# Minibinder mutations against a cupin

The target is a cupin from the Bacteroidota/Chlorobiota group.

Target sequence: MEKHSIKKFITKSFNEPDEKTGLPGAILESVQLGELTIHRMTFEPGWRWTASLPEILGTETCEFEHPAWILLSGRFVVKMNDGRTQEYGPGDLGMIPPGHDAWVKGDAPVVALDIQINR

Starting binder sequence: SSKLLELLEELLSKLSPKNFMQAVMSNAELFAEIYRFMGDVKGSEKERRLAKKLKRALRELARGANDEEKMEKAIEEIEKVMEEFRKANQ

All structures here are computer models, and every effect on binding is predicted from them, not measured.

## F20I + A32I

The first mutant puts isoleucine at two sites in the binder's second helix. The starting design has no reliable placement on the target, so neither F20 nor A32 has known partners. Predicted affinity is lower. The mutant's placement is also uncertain, leaving no contacts to explain the drop.

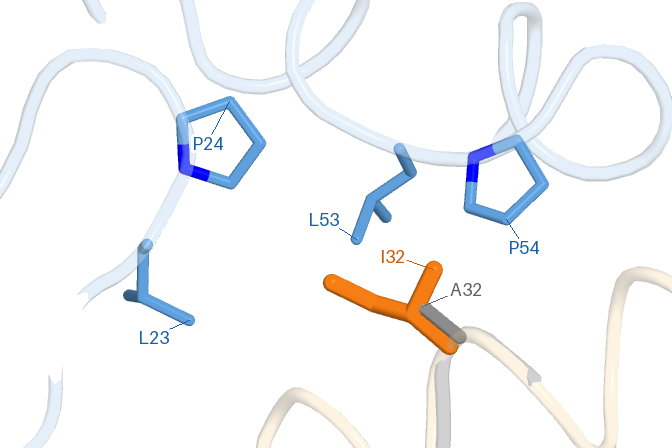
A32I near target L23, P24, L53 and P54, with the old binder laid onto the new pose (old side chain gray, new orange, target residues blue). In every panel, a dashed line is a polar contact in that particular model; the discussion ignores those that don't recur across predictions.

## E29M + A32S

Binder E29 and A32, both in helix 2 and without established contacts, become methionine and serine. Predicted affinity is essentially unchanged, and the binder still finds no definite position.

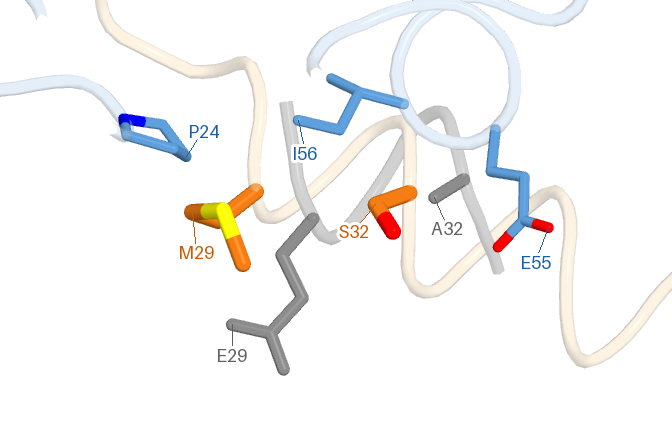
E29M and A32S with target P24, E55 and I56.

## R63M + A65Y + N66S

These mutations cover binder R63 in helix 3 and two residues of the following loop, none yet assigned a partner. Together they lower predicted affinity. The modelled complex remains too uncertain to say why.

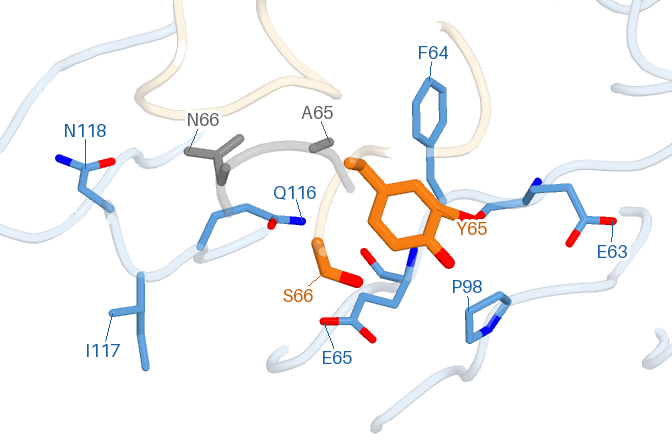
A65Y and N66S near target E63, F64, E65, P98 and Q116 to N118.

## R59W + A62L

Binder R59 and A62, whose contacts are likewise unknown, give way to larger hydrophobic residues on helix 3. Predicted affinity stays about level. The added nonpolar surface does not settle the binder, and the starting design is retained.

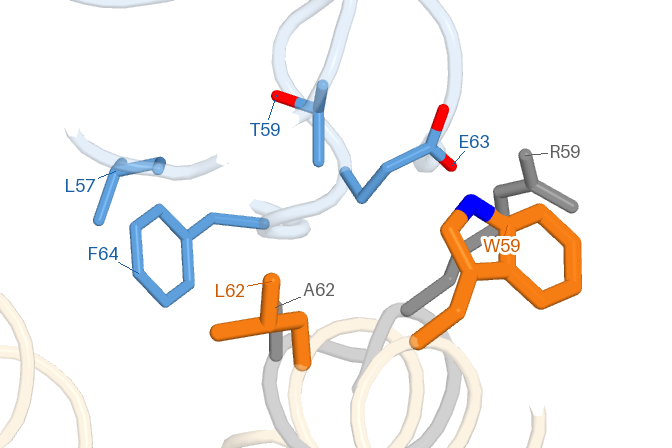
R59W and A62L beside target L57, T59, E63 and F64.

## Q22I + Y35N + A62L

A62L now accompanies two mutations in helix 2 of the still unplaced starting binder. Predicted affinity is higher, and this mutant becomes the best design so far.

A well-defined interface appears. Binder I22 rests on target E19, K20, T21 and L28, while binder L62 meets target L57 and F64. Binder N35 hydrogen bonds to the target backbone at L57 and G58. Two greasy contacts and a directional polar one plausibly fix the orientation, though their separate shares are unknown.

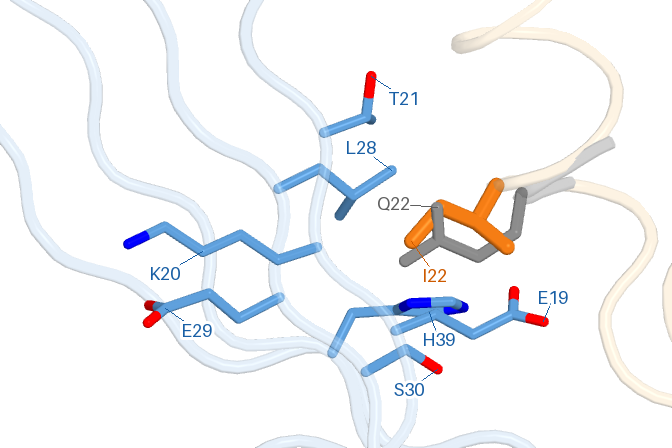
Q22I among target E19, K20, T21, L28, E29, S30 and H39.

## I22R + R63M

Binder I22 lies against the target's strands, and binder R63 touches target P98 and forms a salt bridge with target E63. With both replaced, predicted affinity is much lower and the defined pose is gone. Arginine may sit poorly beside target L28 and K20, and methionine cannot pair with a charge. Either could be responsible.

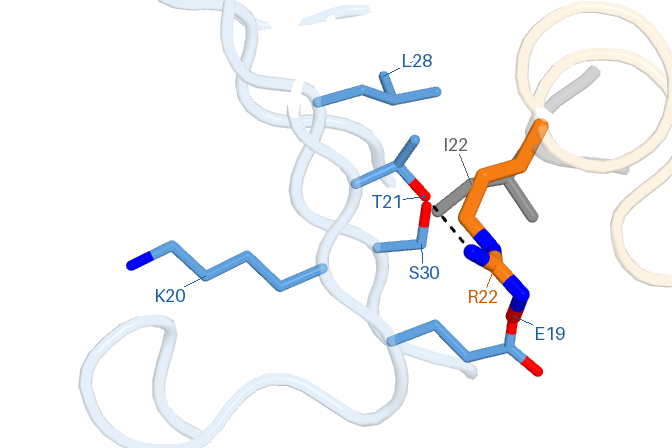
I22R with target E19, K20, T21, L28 and S30.

## I22G + L62A

This mutant trims binder I22, on the strands, and binder L62, on target L57 and F64. Predicted affinity falls. G22 only grazes the target, although A62 still reaches target L57, E63 and F64. Binder N66 gains hydrogen bonds to target T37 and N118, apparently too little to offset the lost hydrophobic bulk.

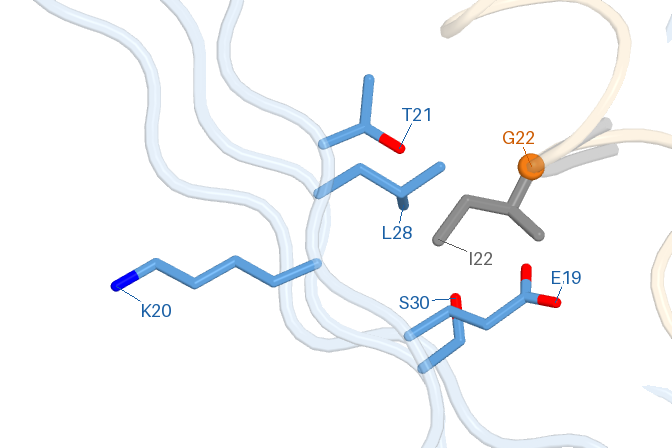
I22G with target E19, K20, T21, L28 and S30.

## K18D + F31R + N35V

The backbone of binder loop residue K18 hydrogen bonds to target Q32. Binder F31 covers target I56 and L57, and binder N35 bonds to the backbone nearby. Mutating all three lowers predicted affinity sharply and leaves no dependable pose. Arginine brings charge to a nonpolar patch and valine has no hydrogen-bonding side chain, so several losses may add up.

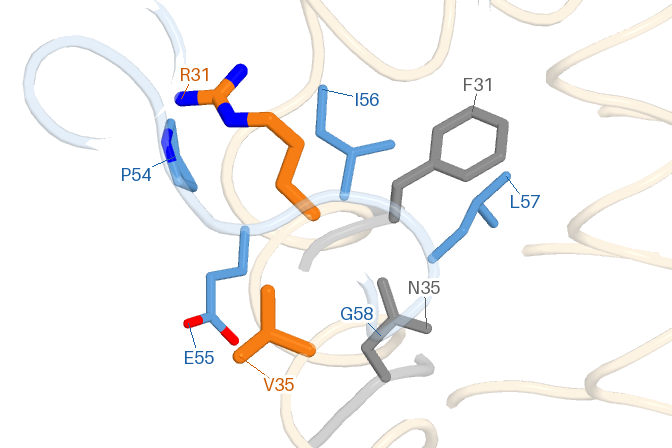
F31R and N35V near target P54 to G58, with the mutant laid onto the earlier design's pose.

## L62Y + E68Q

Binder L62 contacts target L57 and F64, whereas binder E68, in helix 4, just brushes target R119. Predicted affinity is much higher with these mutations, and both are carried forward.

Y62 spreads across target L57, T59, E63 and F64 and hydrogen bonds to the backbone of L57. Q68 remains marginal. Elsewhere, binder M21 gains target M41, binder N66 bonds to target N118, and binder V24 leaves target F64. Tyrosine's combination of a broad ring and a hydroxyl is the likelier cause, though it is not tested alone.

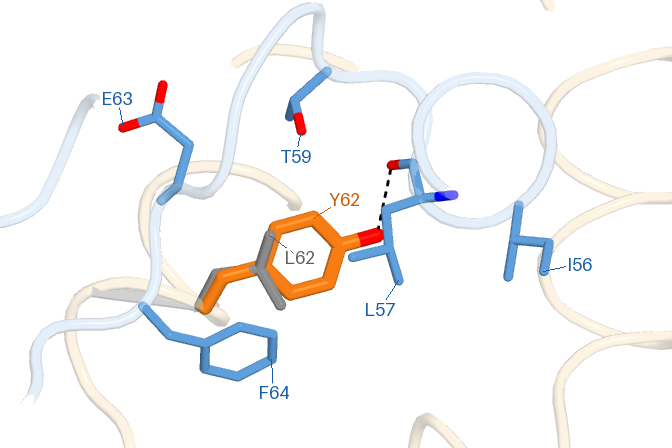
L62Y with target I56, L57, T59, E63 and F64.

## M25F + F31L

In helix 2, binder M25 touches target L23, L28 and L53, and binder F31 now leans on target I56. Predicted affinity rises, making this mutant the best design so far.

F25 keeps target L23 and L28 and exchanges L53 for L57 and F64. L31 makes only light contact. Binder V24 regains target F64, while binder I22 and A28 lose packing on target K20 and I56, respectively. A ring probably does more at 25, amid several hydrophobic residues, than at 31.

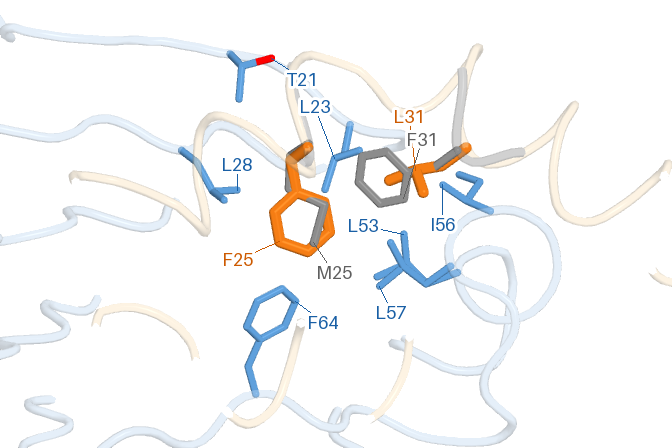
M25F and F31L among target T21, L23, L28, L53, I56, L57 and F64.

## A65V + N89S

Binder A65 sits in a loop against target F64, and binder N89, in helix 4, has no lasting contact. The pair gives a far lower predicted affinity. V65 still touches F64, but binder F25 shifts from target L57 and F64 to W49, and binder A32 loses its backbone hydrogen bond with target I56. Valine's branching near the backbone may disturb how the loop seats the binder.

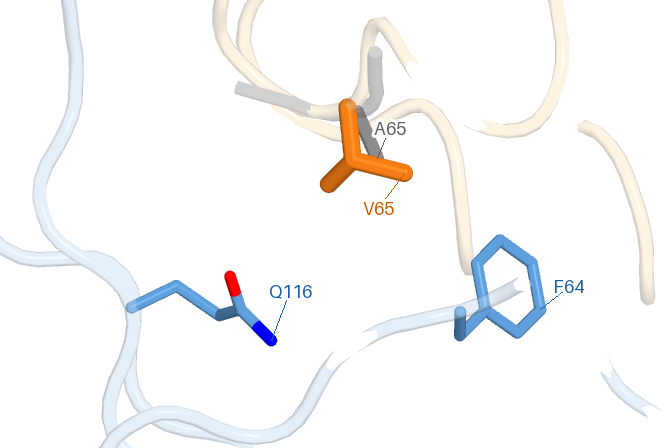
A65V beside target F64 and Q116.

## L31V + A65N

Binder L31 skims target I56 and L57, and binder A65 again starts against target F64. Predicted affinity hardly moves, so neither mutation is kept. V31 packs against target L57, and N65 hydrogen bonds to the backbone of target E65. Position 65 can evidently take something larger than alanine, perhaps when a polar contact compensates.

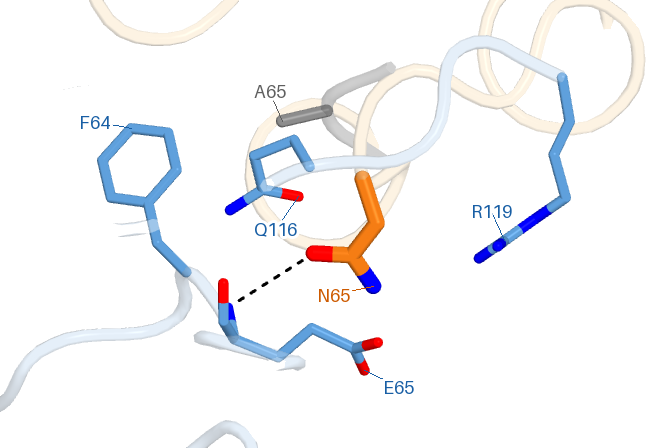
A65N with target F64, E65, Q116 and R119.

## K18L + N35Q + N66D

Binder K18 touches target Q32, and binder N35 bonds to the backbone of target I56 and L57. Binder N66 bonds to target Q116, N118 and the R119 backbone. Predicted affinity is far lower after these mutations, and the binder shifts.

L18 has no stable partner, Q35 merely packs against target I56, and D66 lies near the like charge of target E65. Both asparagines lose their hydrogen bonds, suggesting that length and charge matter even among similar side chains.

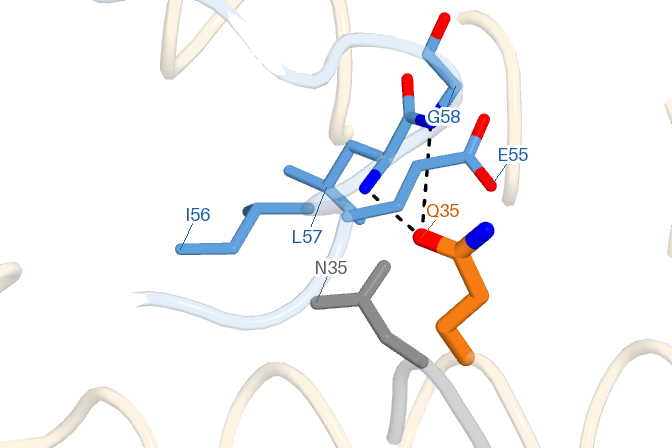
N35Q near target E55, I56, L57 and G58.

## E9D + Y62L

Binder E9, in helix 1, makes no consistent contact, while binder Y62 spans target L57, T59, E63 and F64. Predicted affinity drops steeply. L62 retains only target L57, without the hydrogen bond, and binder A32 and N35 lose their bonds to target I56. Since D9 also stays off the interface, losing tyrosine is the probable cause.

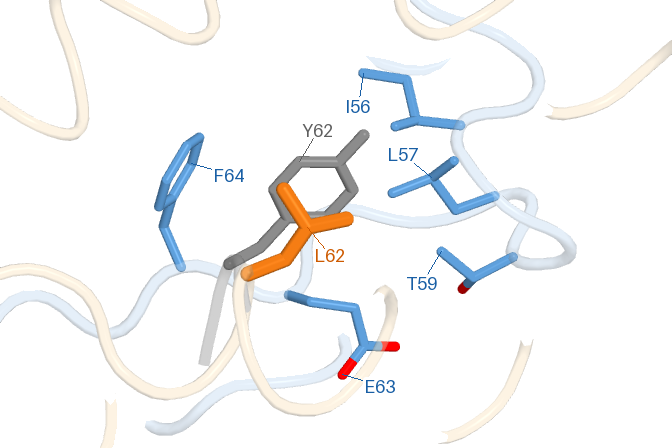
Y62L with target I56, L57, T59, E63 and F64.

## F25R + A28S

Binder F25 nestles among target L23, L28, L57 and F64, and binder A28 lies just within reach of target L23 and I56. The mutant has much lower predicted affinity and no trustworthy placement. Burying a charge in that hydrophobic cluster is likely costly, although serine may contribute.

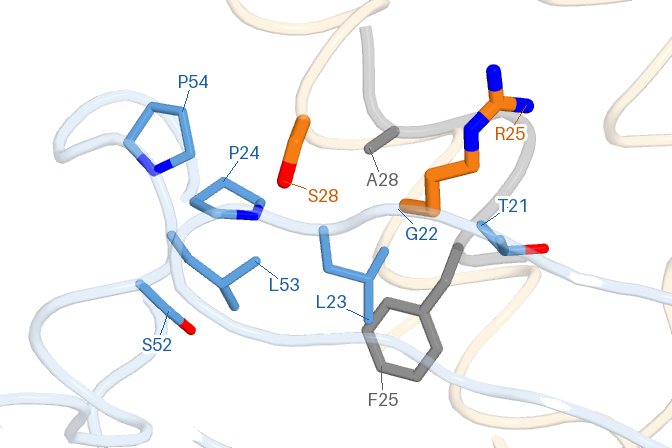
F25R and A28S near target T21 to P24 and S52 to P54.

## A28K + Y62L

This mutant alters binder A28, at the edge of target L23 and I56, along with binder Y62 and its broad contact around target L57. Predicted affinity is again far lower, and the pose becomes uncertain. Losing tyrosine may suffice to explain the drop, so lysine's own effect is unresolved.

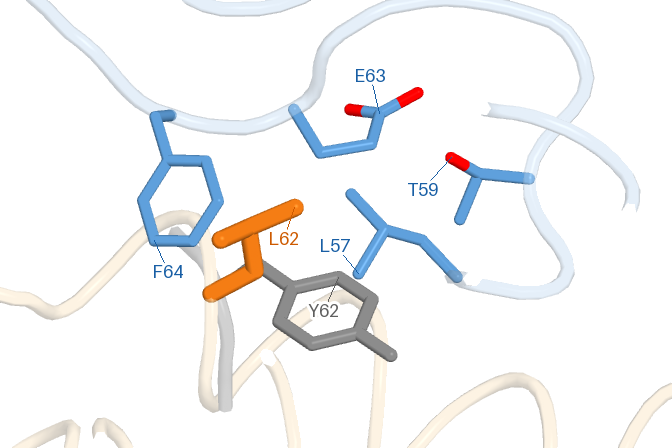
Y62L near target L57, T59, E63 and F64, with the mutant laid onto the earlier design's pose.

## The final design

The best design overall comes from the M25F + F31L step. Relative to the start it carries Q22I + M25F + F31L + Y35N + A62Y + E68Q, with a confidently modelled interface and much higher predicted affinity.

Final binder sequence: SSKLLELLEELLSKLSPKNFMIAVFSNAELLAEINRFMGDVKGSEKERRLAKKLKRALRELYRGANDQEKMEKAIEEIEKVMEEFRKANQ

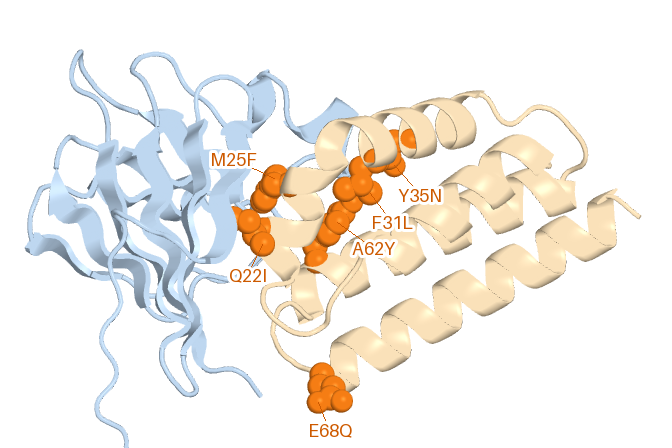
The final complex, with the target pale blue, the binder pale orange and side chains that differ from the start as orange spheres.

## What this target wants

The predictions favor a hydrophobic face on binder helix 2, where F20, M21, I22, V24 and F25 together cover target L23, L28, L57 and F64. Isoleucine suits position 22 and phenylalanine suits 25, while 31 accepts leucine or valine. From helix 3, tyrosine at 62 is the best-supported choice, offering both packing and a bond to the target's L57 backbone.

Around this core, the models favor asparagine at binder 35 for the target's I56 and L57 backbone, and at binder 66 for target Q116 and N118. Binder R59 and R63 pair with target E63, and binder D67 with target R119.

The predictions disfavor arginine at binder 22, 25 or 31, glycine at 22, valine or glutamine at 35, leucine in place of Y62, valine at 65 and aspartate at 66. Each was tested alongside other mutations, so these cautions remain inferences.